A helical minibinder against a Sel1 repeat protein

The target was a Sel1 repeat family protein from an Alphaproteobacteria bacterium: MHGKCLRRRRRRSRTGVGAHPAGKRGHMDIQAIHDHAVQVLAGKVPGTDRSAARALFAENAARGHVGSMVFLGIVLLDGVHGPQDIPAGVVWVRKAADAGHSEGEFLLGMCLAEGTGMERDLEQAIVWLRRAADKGHEEASFIFAELARRGHSDI

The starting design was a 71-residue minibinder: MSFIARMFDQFYRYVEEAVDERISEAIRRMREEGRDPEEVFEELIRELDELMEEAERILRRMIELTEPFRA

The predicted pose of the binder on its target:
């Protein structure tokens, strides 16, 4: 019955007459802002410094975009194109992990395994790596499988 | 060392340990289970080939995913 969304209409208003085609300029969806931020980070936007990507990720992450939480966490943890801030980086990685994002779960597991911005805790690291692995995260799956072969998988 | 570099270093260490574990297990099978050494060696080579193929695939993905962060 509901195979098609009513809002699949694109640019045209149903009232049509006198309305501007397409909505107001400059309203990018949250994913498009993320994709642009990735291009800024990669140095692929001429005239825009790569350091500007951080603010774009931060604004998006504050709006709940989980992929942007992951990228923001990484740039803060690494300090690329801006100052390193490990405590803040861990906060955003943990938010992404709590949201169930497999990359966030993997990164939190790695932080726990190494003690990055927190006390090292291999048992908790394995818990988070397993969650990411169960969602198909390949590196987490590899590491978790190898820990299991060595008898570390049982928490 | 940067966070990204530590991620790669950590993954390399896991791969190295996985190789060492496979070799140690092969030796154990020959000594403790009395397995035919030639059969165990062929199994080991197949296991190592599969391990390295998986590790290479994962490393390629890691390189791709971390490309935007490169200086």
């Amino acid at each position: 019955m509901h195979g098609k969304c009513l809002r699949r209409r694109r640019r045209r208003s149903r009232t049509g007459v006198g309305a501007h085609p397409a909505g107001k300029r400059g309203h990018m969806d949250i994913q498009a802002i993320h994709d642009h931020a990735v291009q800024v980070l990669a140095g692929k936007v001429p005239g825009t410094d790569r350091s500007a990507a951080r603010a774009l990720f931060a604004e998006n992450a504050a709006r709940g975009h989980v992929g942007s939480m992951v990228f923001l966490g990484i740039v803060l943890l690494d300090g690329v194109h801006g100052p390193q801030d490990i405590p803040a980086g861990v906060v955003w990685v943990r938010k992404a992990a709590d949201a169930g994002h497999s990359e966030g779960e993997f990164l939190l597991g790695m932080c726990l395994a190494e003690g990055t911005g927190m006390e090292r805790d291999l048992e908790q690291a394995i818990v988070w790596l397993r969650r990411a692995a169960d969602k198909g995260h390949e590196e987490a799956s590899f590491i978790f499988a190898e820990l299991a072969r060595r008898g570390h998988s049982d928490i | 060392m940067s966070f990204i570099a530590r991620m790669f270093d950590q993954f390399y260490r896991y791969v190295e340990e996985a190789v060492d574990e496979r070799i140690s297990e092969a030796i154990r099978r020959m000594r403790e289970e009395g397995r035919d050494p030639e059969e165990v060696f062929e199994e080991l080579i197949r296991e190592l080939d599969e391990l390295m193929e998986e590790a290479e695939r994962i490393l390629r993905r890691m390189i791709e995913l971390t490309e935007p962060f490169r200086a």

The site ran across several target helices. At one end, a hydrophobic patch around target Leu41, Phe71 and Ile74 received the end of the binder's second helix, with target Arg50 holding the tail. The first helix began against target Asp78 and passed target Met110 and Glu114. Farther along, both binder helices met target Phe142, amid the charges of target Glu138, Glu139, Glu146, Arg149 and Arg150.

All structures and binding effects here were computed, and would need experiments to confirm them. Each mutant was built on the baseline, the best binder up to that point, and its mutations were carried forward only if predicted binding improved.

1. The mutant with lysine in place of Ile4, phenylalanine in place of Leu51 and aspartate in place of Glu54 was predicted to be strongly affinity-reducing. At the start of the first helix, Lys4 kept the backbone hydrogen bond to target Asp78 but lost isoleucine's packing against that residue and target Ile74. Both second-helix replacements still touched target Phe142. Lost packing at position 4 was a plausible cause, though the mutations were not tested separately.

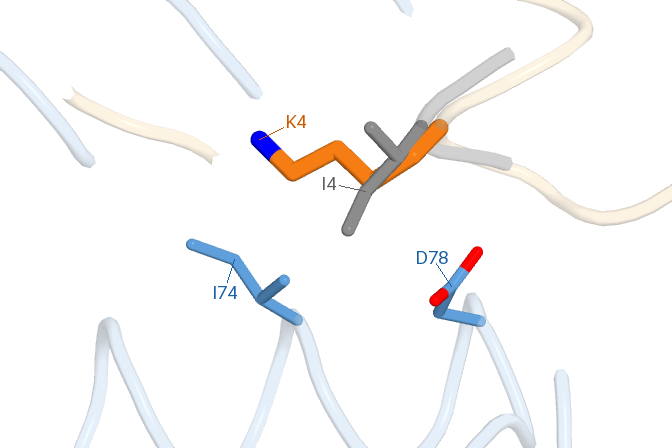
Lysine (orange) in place of binder Ile4 (gray), with target Ile74 and Asp78 in blue. Each close-up shows one of several predicted models, with close polar atoms joined by dashes; some don't hold up in repeat predictions, and the text doesn't count them.

2. With serine in place of Gln10, glutamate in place of Arg13 and threonine in place of Tyr14, predicted binding held steady. Along the first helix, Ser10 only grazed target Met110 and Glu114, and position 13 lost its salt bridge to the latter. Thr14 stayed on target Ile143 while exchanging target Leu147 for Phe142 and Glu146. This stretch seemed forgiving.

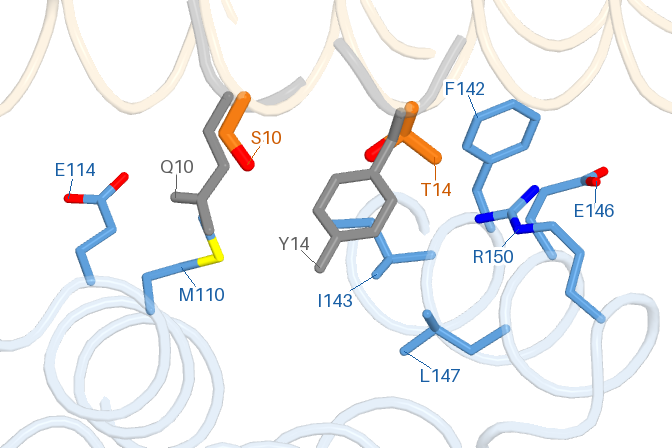
Threonine and serine in place of binder Tyr14 and Gln10, near target Met110, Glu114 and Ile143.

3. Against the target, the mutant with phenylalanine in place of Gln10 and lysine in place of Phe69 was predicted to perform far worse than the baseline. It could not be placed reliably, so its contacts were unknown. Phe69, ending the second helix, had nestled among target Leu41, Phe71, Ile74, Val75 and Val80. Burying a charge there would probably be costly, although Phe10 may have contributed.

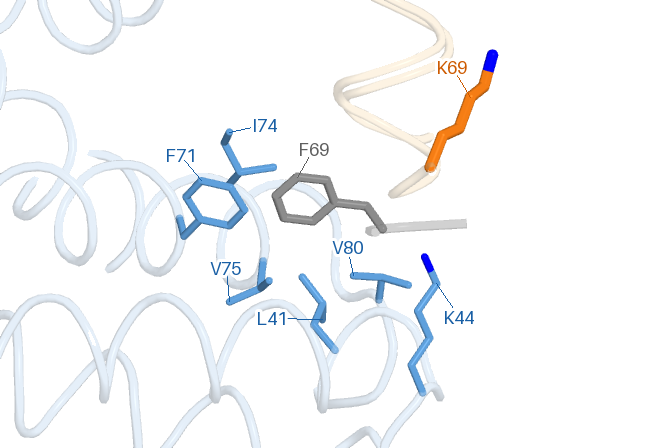
Lysine in place of binder Phe69, overlaid on the earlier pose, among target Leu41, Phe71 and Ile74.

4. Serine in place of Gln10 and glutamate in place of Arg13 made a mutant computed to be affinity-neutral. Ser10 hydrogen-bonded to target Glu114, as glutamine had, while Glu13 made no lasting contact. Again the Arg13 salt bridge looked dispensable, as ion pairs competing with water often are.

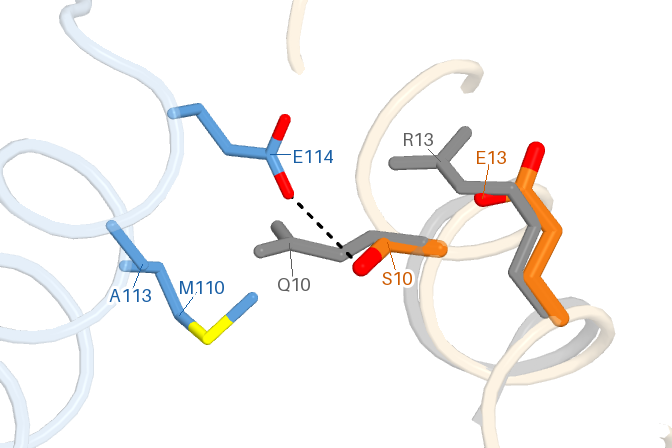
Serine and glutamate in place of binder Gln10 and Arg13, near target Met110 and Glu114.

5. With leucine in place of Glu21, glutamine in place of Glu54 and phenylalanine in place of Glu67, predicted binding weakened. In the first helix, Leu21 traded a salt bridge with target Arg149 for packing and removed a negative charge near target Glu146. Gln54 stayed on target Phe142, Phe67 found no stable partner, and binder Arg13 lost its salt bridge. These contacts did not single out a cause.

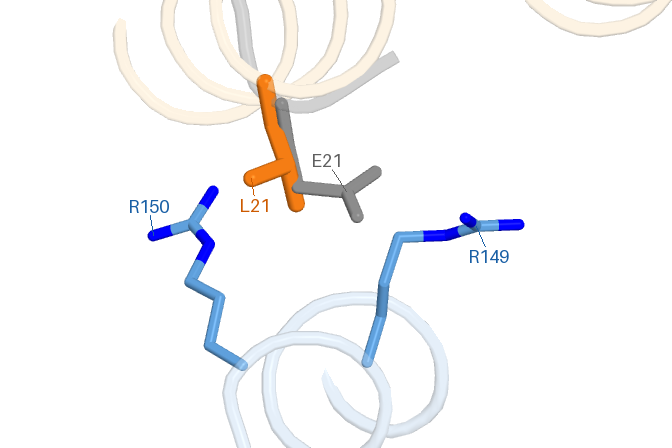
Leucine in place of binder Glu21, beside target Arg149 and Arg150.

6. The mutant with lysine in place of Phe3 and asparagine in place of Arg13 was predicted to perform far worse than the baseline. Early in the first helix, Phe3 had lain against target Leu77, Asp78, Leu107 and Cys111. Lysine gained a salt bridge to target Glu114 but left Leu107 and Cys111. Asn13 lost touch with the target; since losing Arg13 had been tolerated before, the missing ring was the likelier explanation.

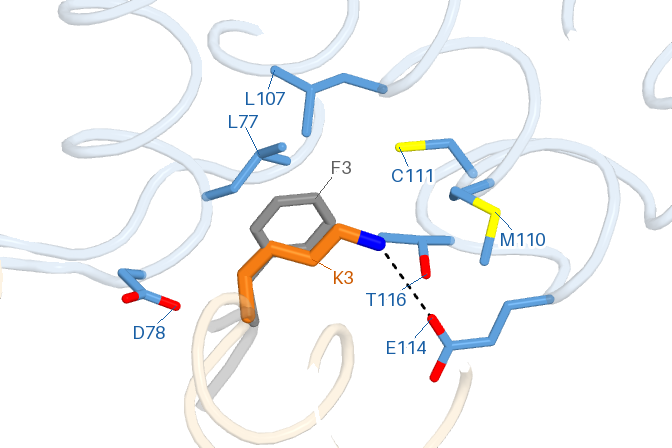
Lysine in place of binder Phe3, near target Leu77, Leu107, Cys111 and Glu114.

7. The mutant carrying arginine in place of Gln10, leucine in place of Glu21 and alanine in place of Arg70 was predicted to be affinity-neutral. Arg10 rested against target Met110 and Glu114 without forming a salt bridge, and Leu21 lay along target Arg149 and Arg150. In the tail, Ala70 kept the hydrogen bond to target Arg50, a backbone interaction that needed no arginine side chain on the binder.

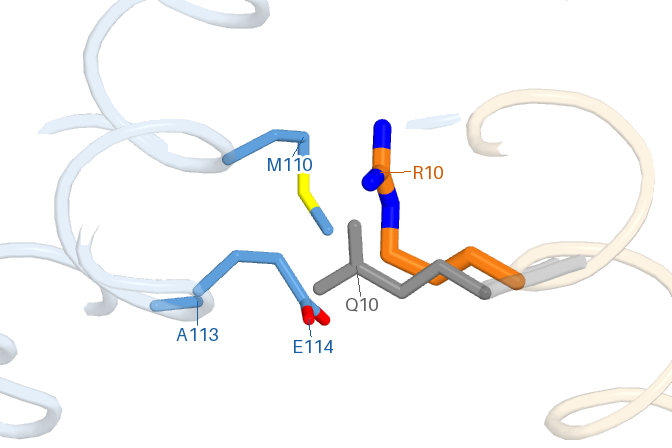
Arginine in place of binder Gln10, beside target Met110 and Glu114.

8. With alanine in place of Glu17, glycine in place of Glu21 and methionine in place of Ile58, modelled binding was about unchanged. The first helix gave up its salt bridges to target Arg150 and Arg149, while Met58, in the second, covered target Glu138, Glu139 and Phe142 as isoleucine had. Perhaps those bridges mattered little, or a new one from binder Arg61 to target Glu139 compensated.

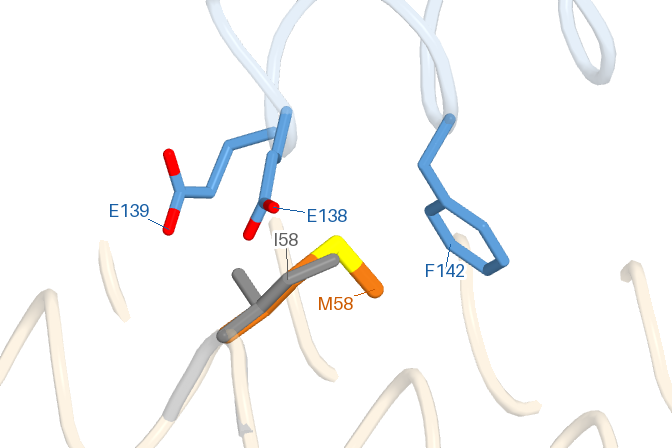
Methionine in place of binder Ile58, against target Glu138, Glu139 and Phe142.

9. Against the target, the mutant with leucine in place of Glu21 and phenylalanine in place of Leu65 was predicted to perform better, and it became the baseline. Leu65 had made no lasting contact from the second helix, whereas the larger ring reached target Phe71, Ile74 and Glu103, extending the hydrophobic contact beside binder Phe69. Leu21 again leaned on target Arg149. Its earlier combinations had brought no gain, which hinted at a role for Phe65, but neither mutation was tested alone.

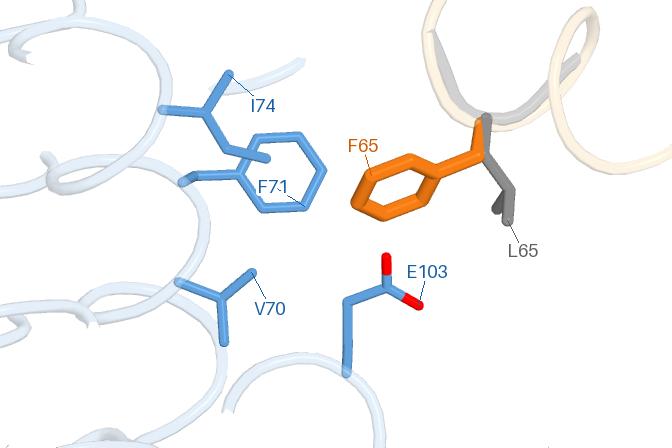
Phenylalanine in place of binder Leu65, near target Phe71, Ile74 and Glu103.

10. Alanine in place of Gln10 and leucine in place of Phe11 gave a mutant computed to be affinity-neutral. Ala10 merely brushed target Met110 and Glu114. Leu11 lost the ring's contact with target Glu139 but stayed against target Phe142, suggesting that a sizeable aliphatic side chain could serve there.

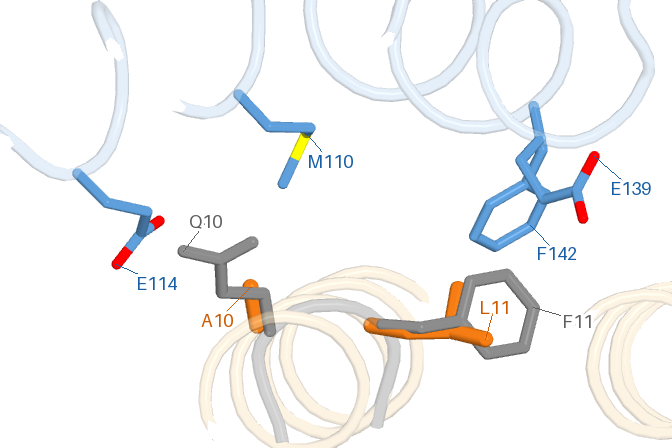
Alanine and leucine in place of binder Gln10 and Phe11, near target Met110, Glu114 and Phe142.

11. With threonine in place of Ser2 and proline in place of Ala71, predicted binding held steady. At the amino terminus, threonine preserved serine's hydrogen bond to target Asp78 and added some packing. At the other end, proline lost contact with target Ala42 but kept the backbone hydrogen bond to target Arg50. Preserving these polar contacts may have been enough.

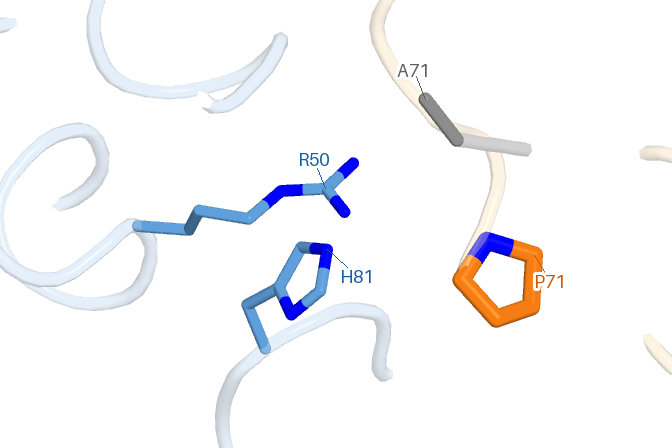
Proline in place of binder Ala71, near target Arg50 and His81, with the old binder overlaid on the new pose.

12. The mutant with threonine in place of Ile4, arginine in place of Ser24 and aspartate in place of Glu54 was predicted to perform worse than the baseline. Thr4 exchanged packing against target Asp78 for an added hydrogen bond, the shorter Asp54 scarcely reached target Phe142, and position 24 remained off the interface. As in mutant 1, a polar residue at 4 came together with Asp54, so either could have been responsible.

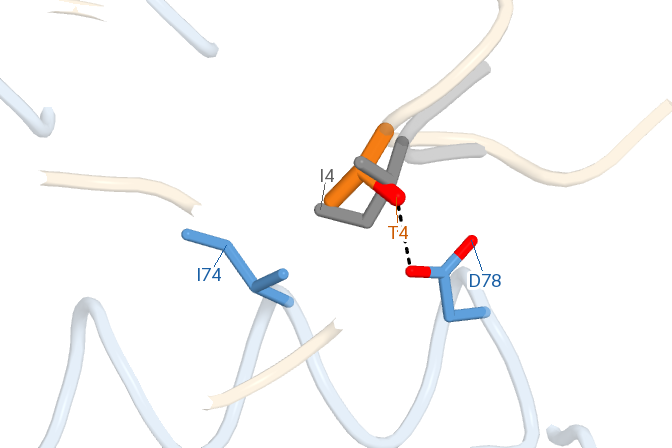
Threonine in place of binder Ile4, beside target Ile74 and Asp78.

13. The mutant with valine in place of Tyr14, glycine in place of Ala18 and proline in place of Ala71 was predicted to be affinity-enhancing, and all three mutations joined the baseline. Tyr14 had touched target Ile143 and Leu147; valine instead met target Glu146, which position 18 now hardly reached. Binder Gln10 gained a hydrogen bond to the backbone of target Met110, and Pro71 still held target Arg50. The smaller side chains together may have let the first helix settle better, though Thr14 and Pro71 had each appeared in neutral mutants, and no single mutation could be credited.

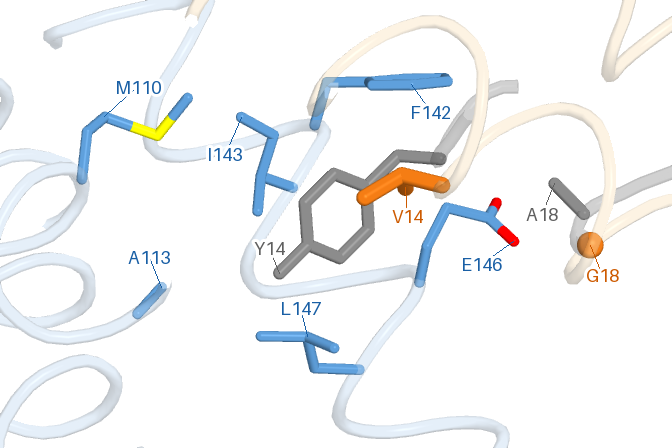
Valine and glycine in place of binder Tyr14 and Ala18, near target Ile143, Glu146 and Leu147.

14. With glutamate in place of Arg57 and lysine in place of Pro71, computed binding stayed level. In the second helix, Glu57 put a like charge beside target Glu138 where there had been a salt bridge, and binder Arg61 lost its bridge to target Glu139. Lys71 gave up the hydrogen bond to target Arg50. The contacts did not explain why these losses were tolerated.

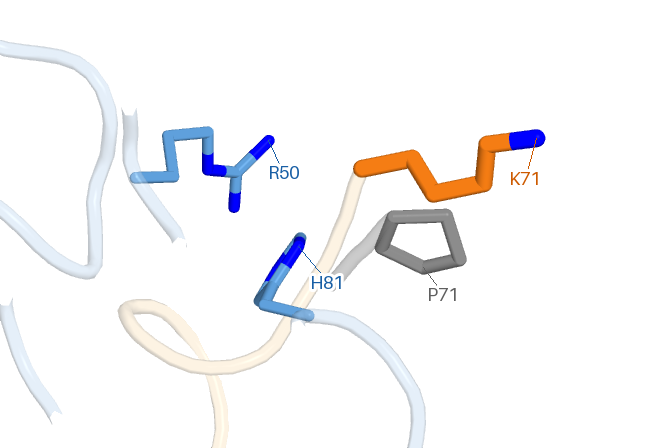
Lysine in place of binder Pro71, near target Arg50 and His81.

15. Against the target, the mutant with tryptophan in place of Phe3 and leucine in place of Phe11 was predicted to perform on par with the baseline. Tryptophan kept phenylalanine's contacts, reached target Ile74 and hydrogen-bonded to target Thr116, while Leu11 remained on target Phe142. The pocket around position 3 apparently accepted a larger aromatic ring, without net benefit in this pairing.

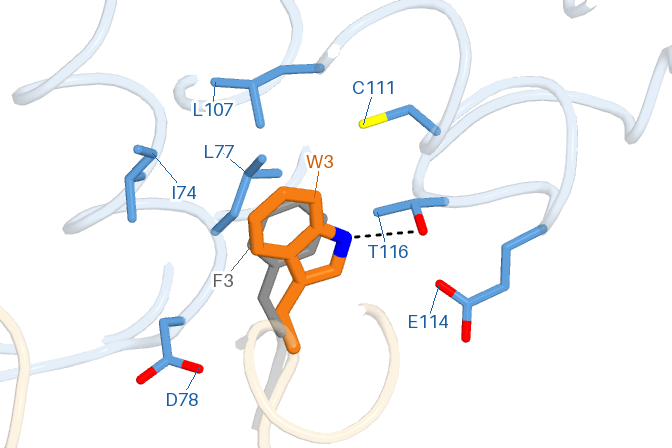
Tryptophan in place of binder Phe3, among target Ile74, Leu77, Leu107 and Thr116.

16. Histidine in place of Gln10, valine in place of Phe11 and isoleucine in place of Met62 made a mutant predicted to be affinity-reducing. His10 hydrogen-bonded to target Glu114 instead of the Met110 backbone, and Ile62 kept the second helix's contact with target Glu139. Val11 only skimmed target Phe142, which phenylalanine and leucine had both reached. Valine may have been too short, though the altered hydrogen bond could also have mattered.

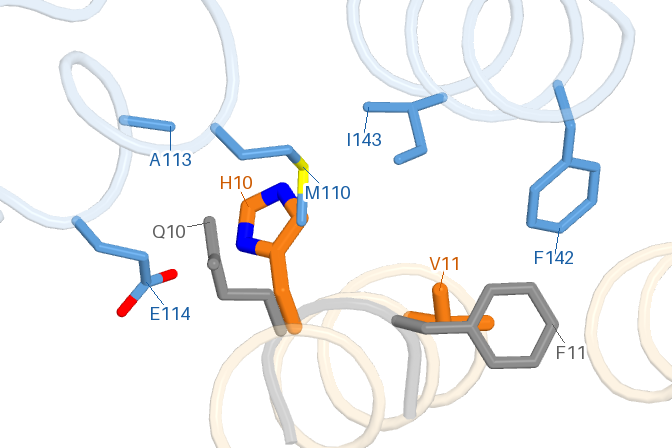
Histidine and valine in place of binder Gln10 and Phe11, near target Met110, Glu114 and Phe142.

17. With tryptophan in place of Pro68 and valine in place of Phe69, predicted binding weakened. Proline had fitted against target Val38, Leu41 and Ala42, with a backbone hydrogen bond to target Arg50; tryptophan retained only Val38. Of the target patch that Phe69 had covered, valine touched just Ile74. Both residues were still hydrophobic, so shape probably mattered here too.

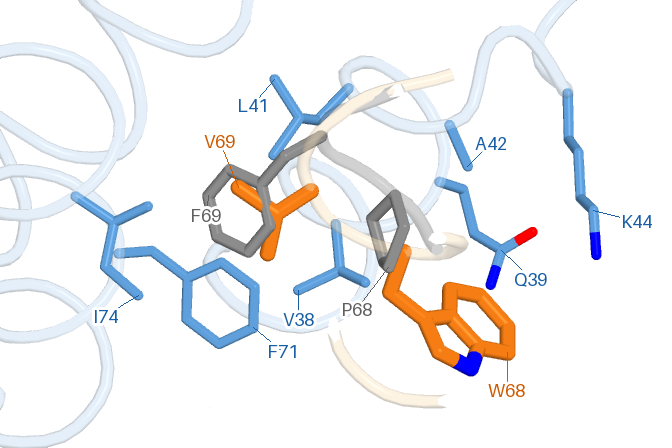
Tryptophan and valine in place of binder Pro68 and Phe69, near target Val38, Leu41 and Ile74.

18. The mutant with tyrosine in place of Arg57 and lysine in place of Phe65 was predicted to perform about as well as the baseline. Tyr57 replaced the salt bridge to target Glu138 with a hydrogen bond and packing. Lys65 left target Phe71 and Ile74 but formed salt bridges with target Glu103 and Glu139. Lying between hydrophobic and acidic surfaces, position 65 seemed able to use either.

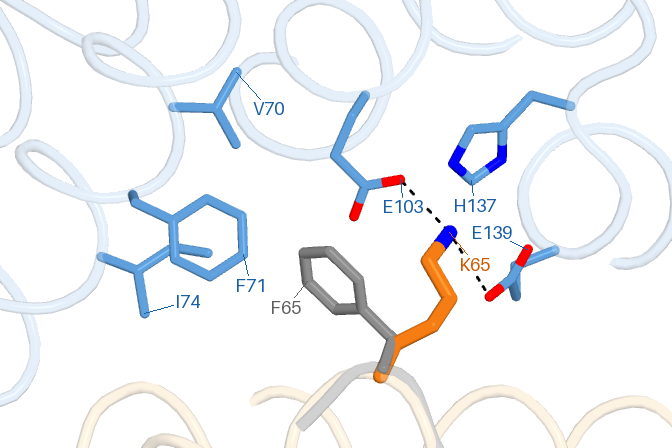
Lysine in place of binder Phe65, near target Phe71, Glu103 and Glu139.

19. The mutant with methionine in place of Phe3, glutamate in place of Val15 and lysine in place of Arg22 was predicted to be strongly affinity-reducing. The binder shifted: Met3 left the pocket for a backbone hydrogen bond to target Glu139, Glu15 paired with target Arg50, and Lys22 lacked arginine's salt bridge to target Glu146. Removing an aromatic anchor while putting a charge where Val15 had met target Phe142 plausibly undermined the original pose.

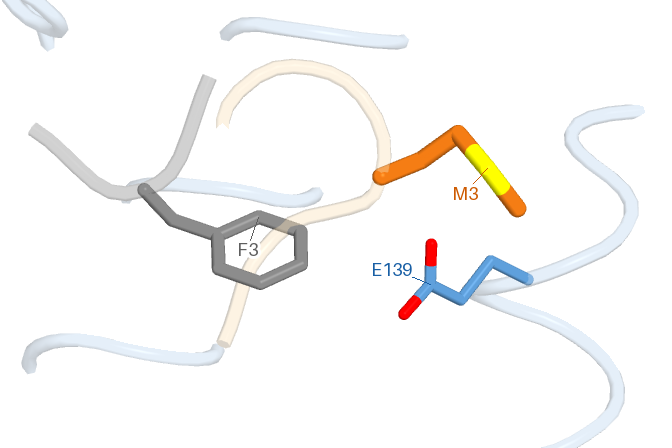
Methionine in place of binder Phe3, near target Glu139, with the old binder overlaid on the new pose.

The best design was mutant 13, predicted to bind far better than the start. It carried Leu21 and Phe65 from mutant 9, together with Val14, Gly18 and Pro71: MSFIARMFDQFYRVVEEGVDLRISEAIRRMREEGRDPEEVFEELIRELDELMEEAERILRRMIEFTEPFRP

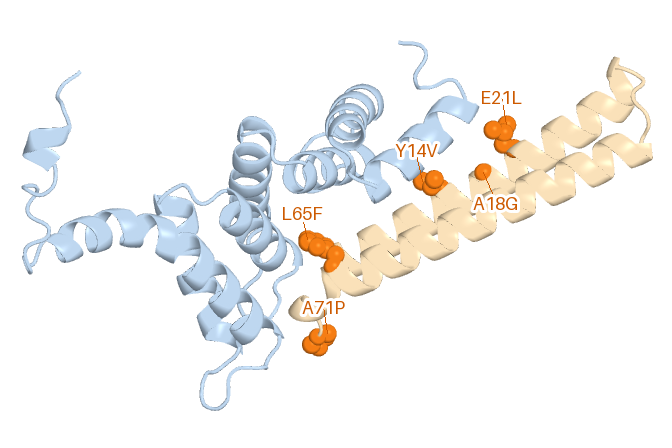
The final complex, with the target pale blue, the binder pale orange and side chains changed from the start as orange spheres.

Overall, the predictions favored an aromatic anchor near each end of the binder. Position 3 suited phenylalanine or tryptophan against target Leu77, Leu107 and Cys111, with binder Ile4 alongside and a small hydroxyl residue at 2 bonding to target Asp78. Binder Pro68 and Phe69 suited the patch around target Leu41 and Phe71. At binder position 65, they favored a side chain that reached the target, either phenylalanine or, in the company of Tyr57, lysine.

Between the anchors, they favored nonpolar cover for target Phe142 from binder positions 11, 15, 51 and 58, with phenylalanine or leucine at 11. The best combination also had small residues at binder positions 14 and 18 and leucine at 21, while salt bridges from 13, 17 and 57 appeared replaceable. The binder changes to avoid, all inferred from combined mutations, were lysine at either anchor, loss of either ring, a bulky residue at 68, a short one at 11, a charge at 15, and a polar residue at 4 together with aspartate at 54.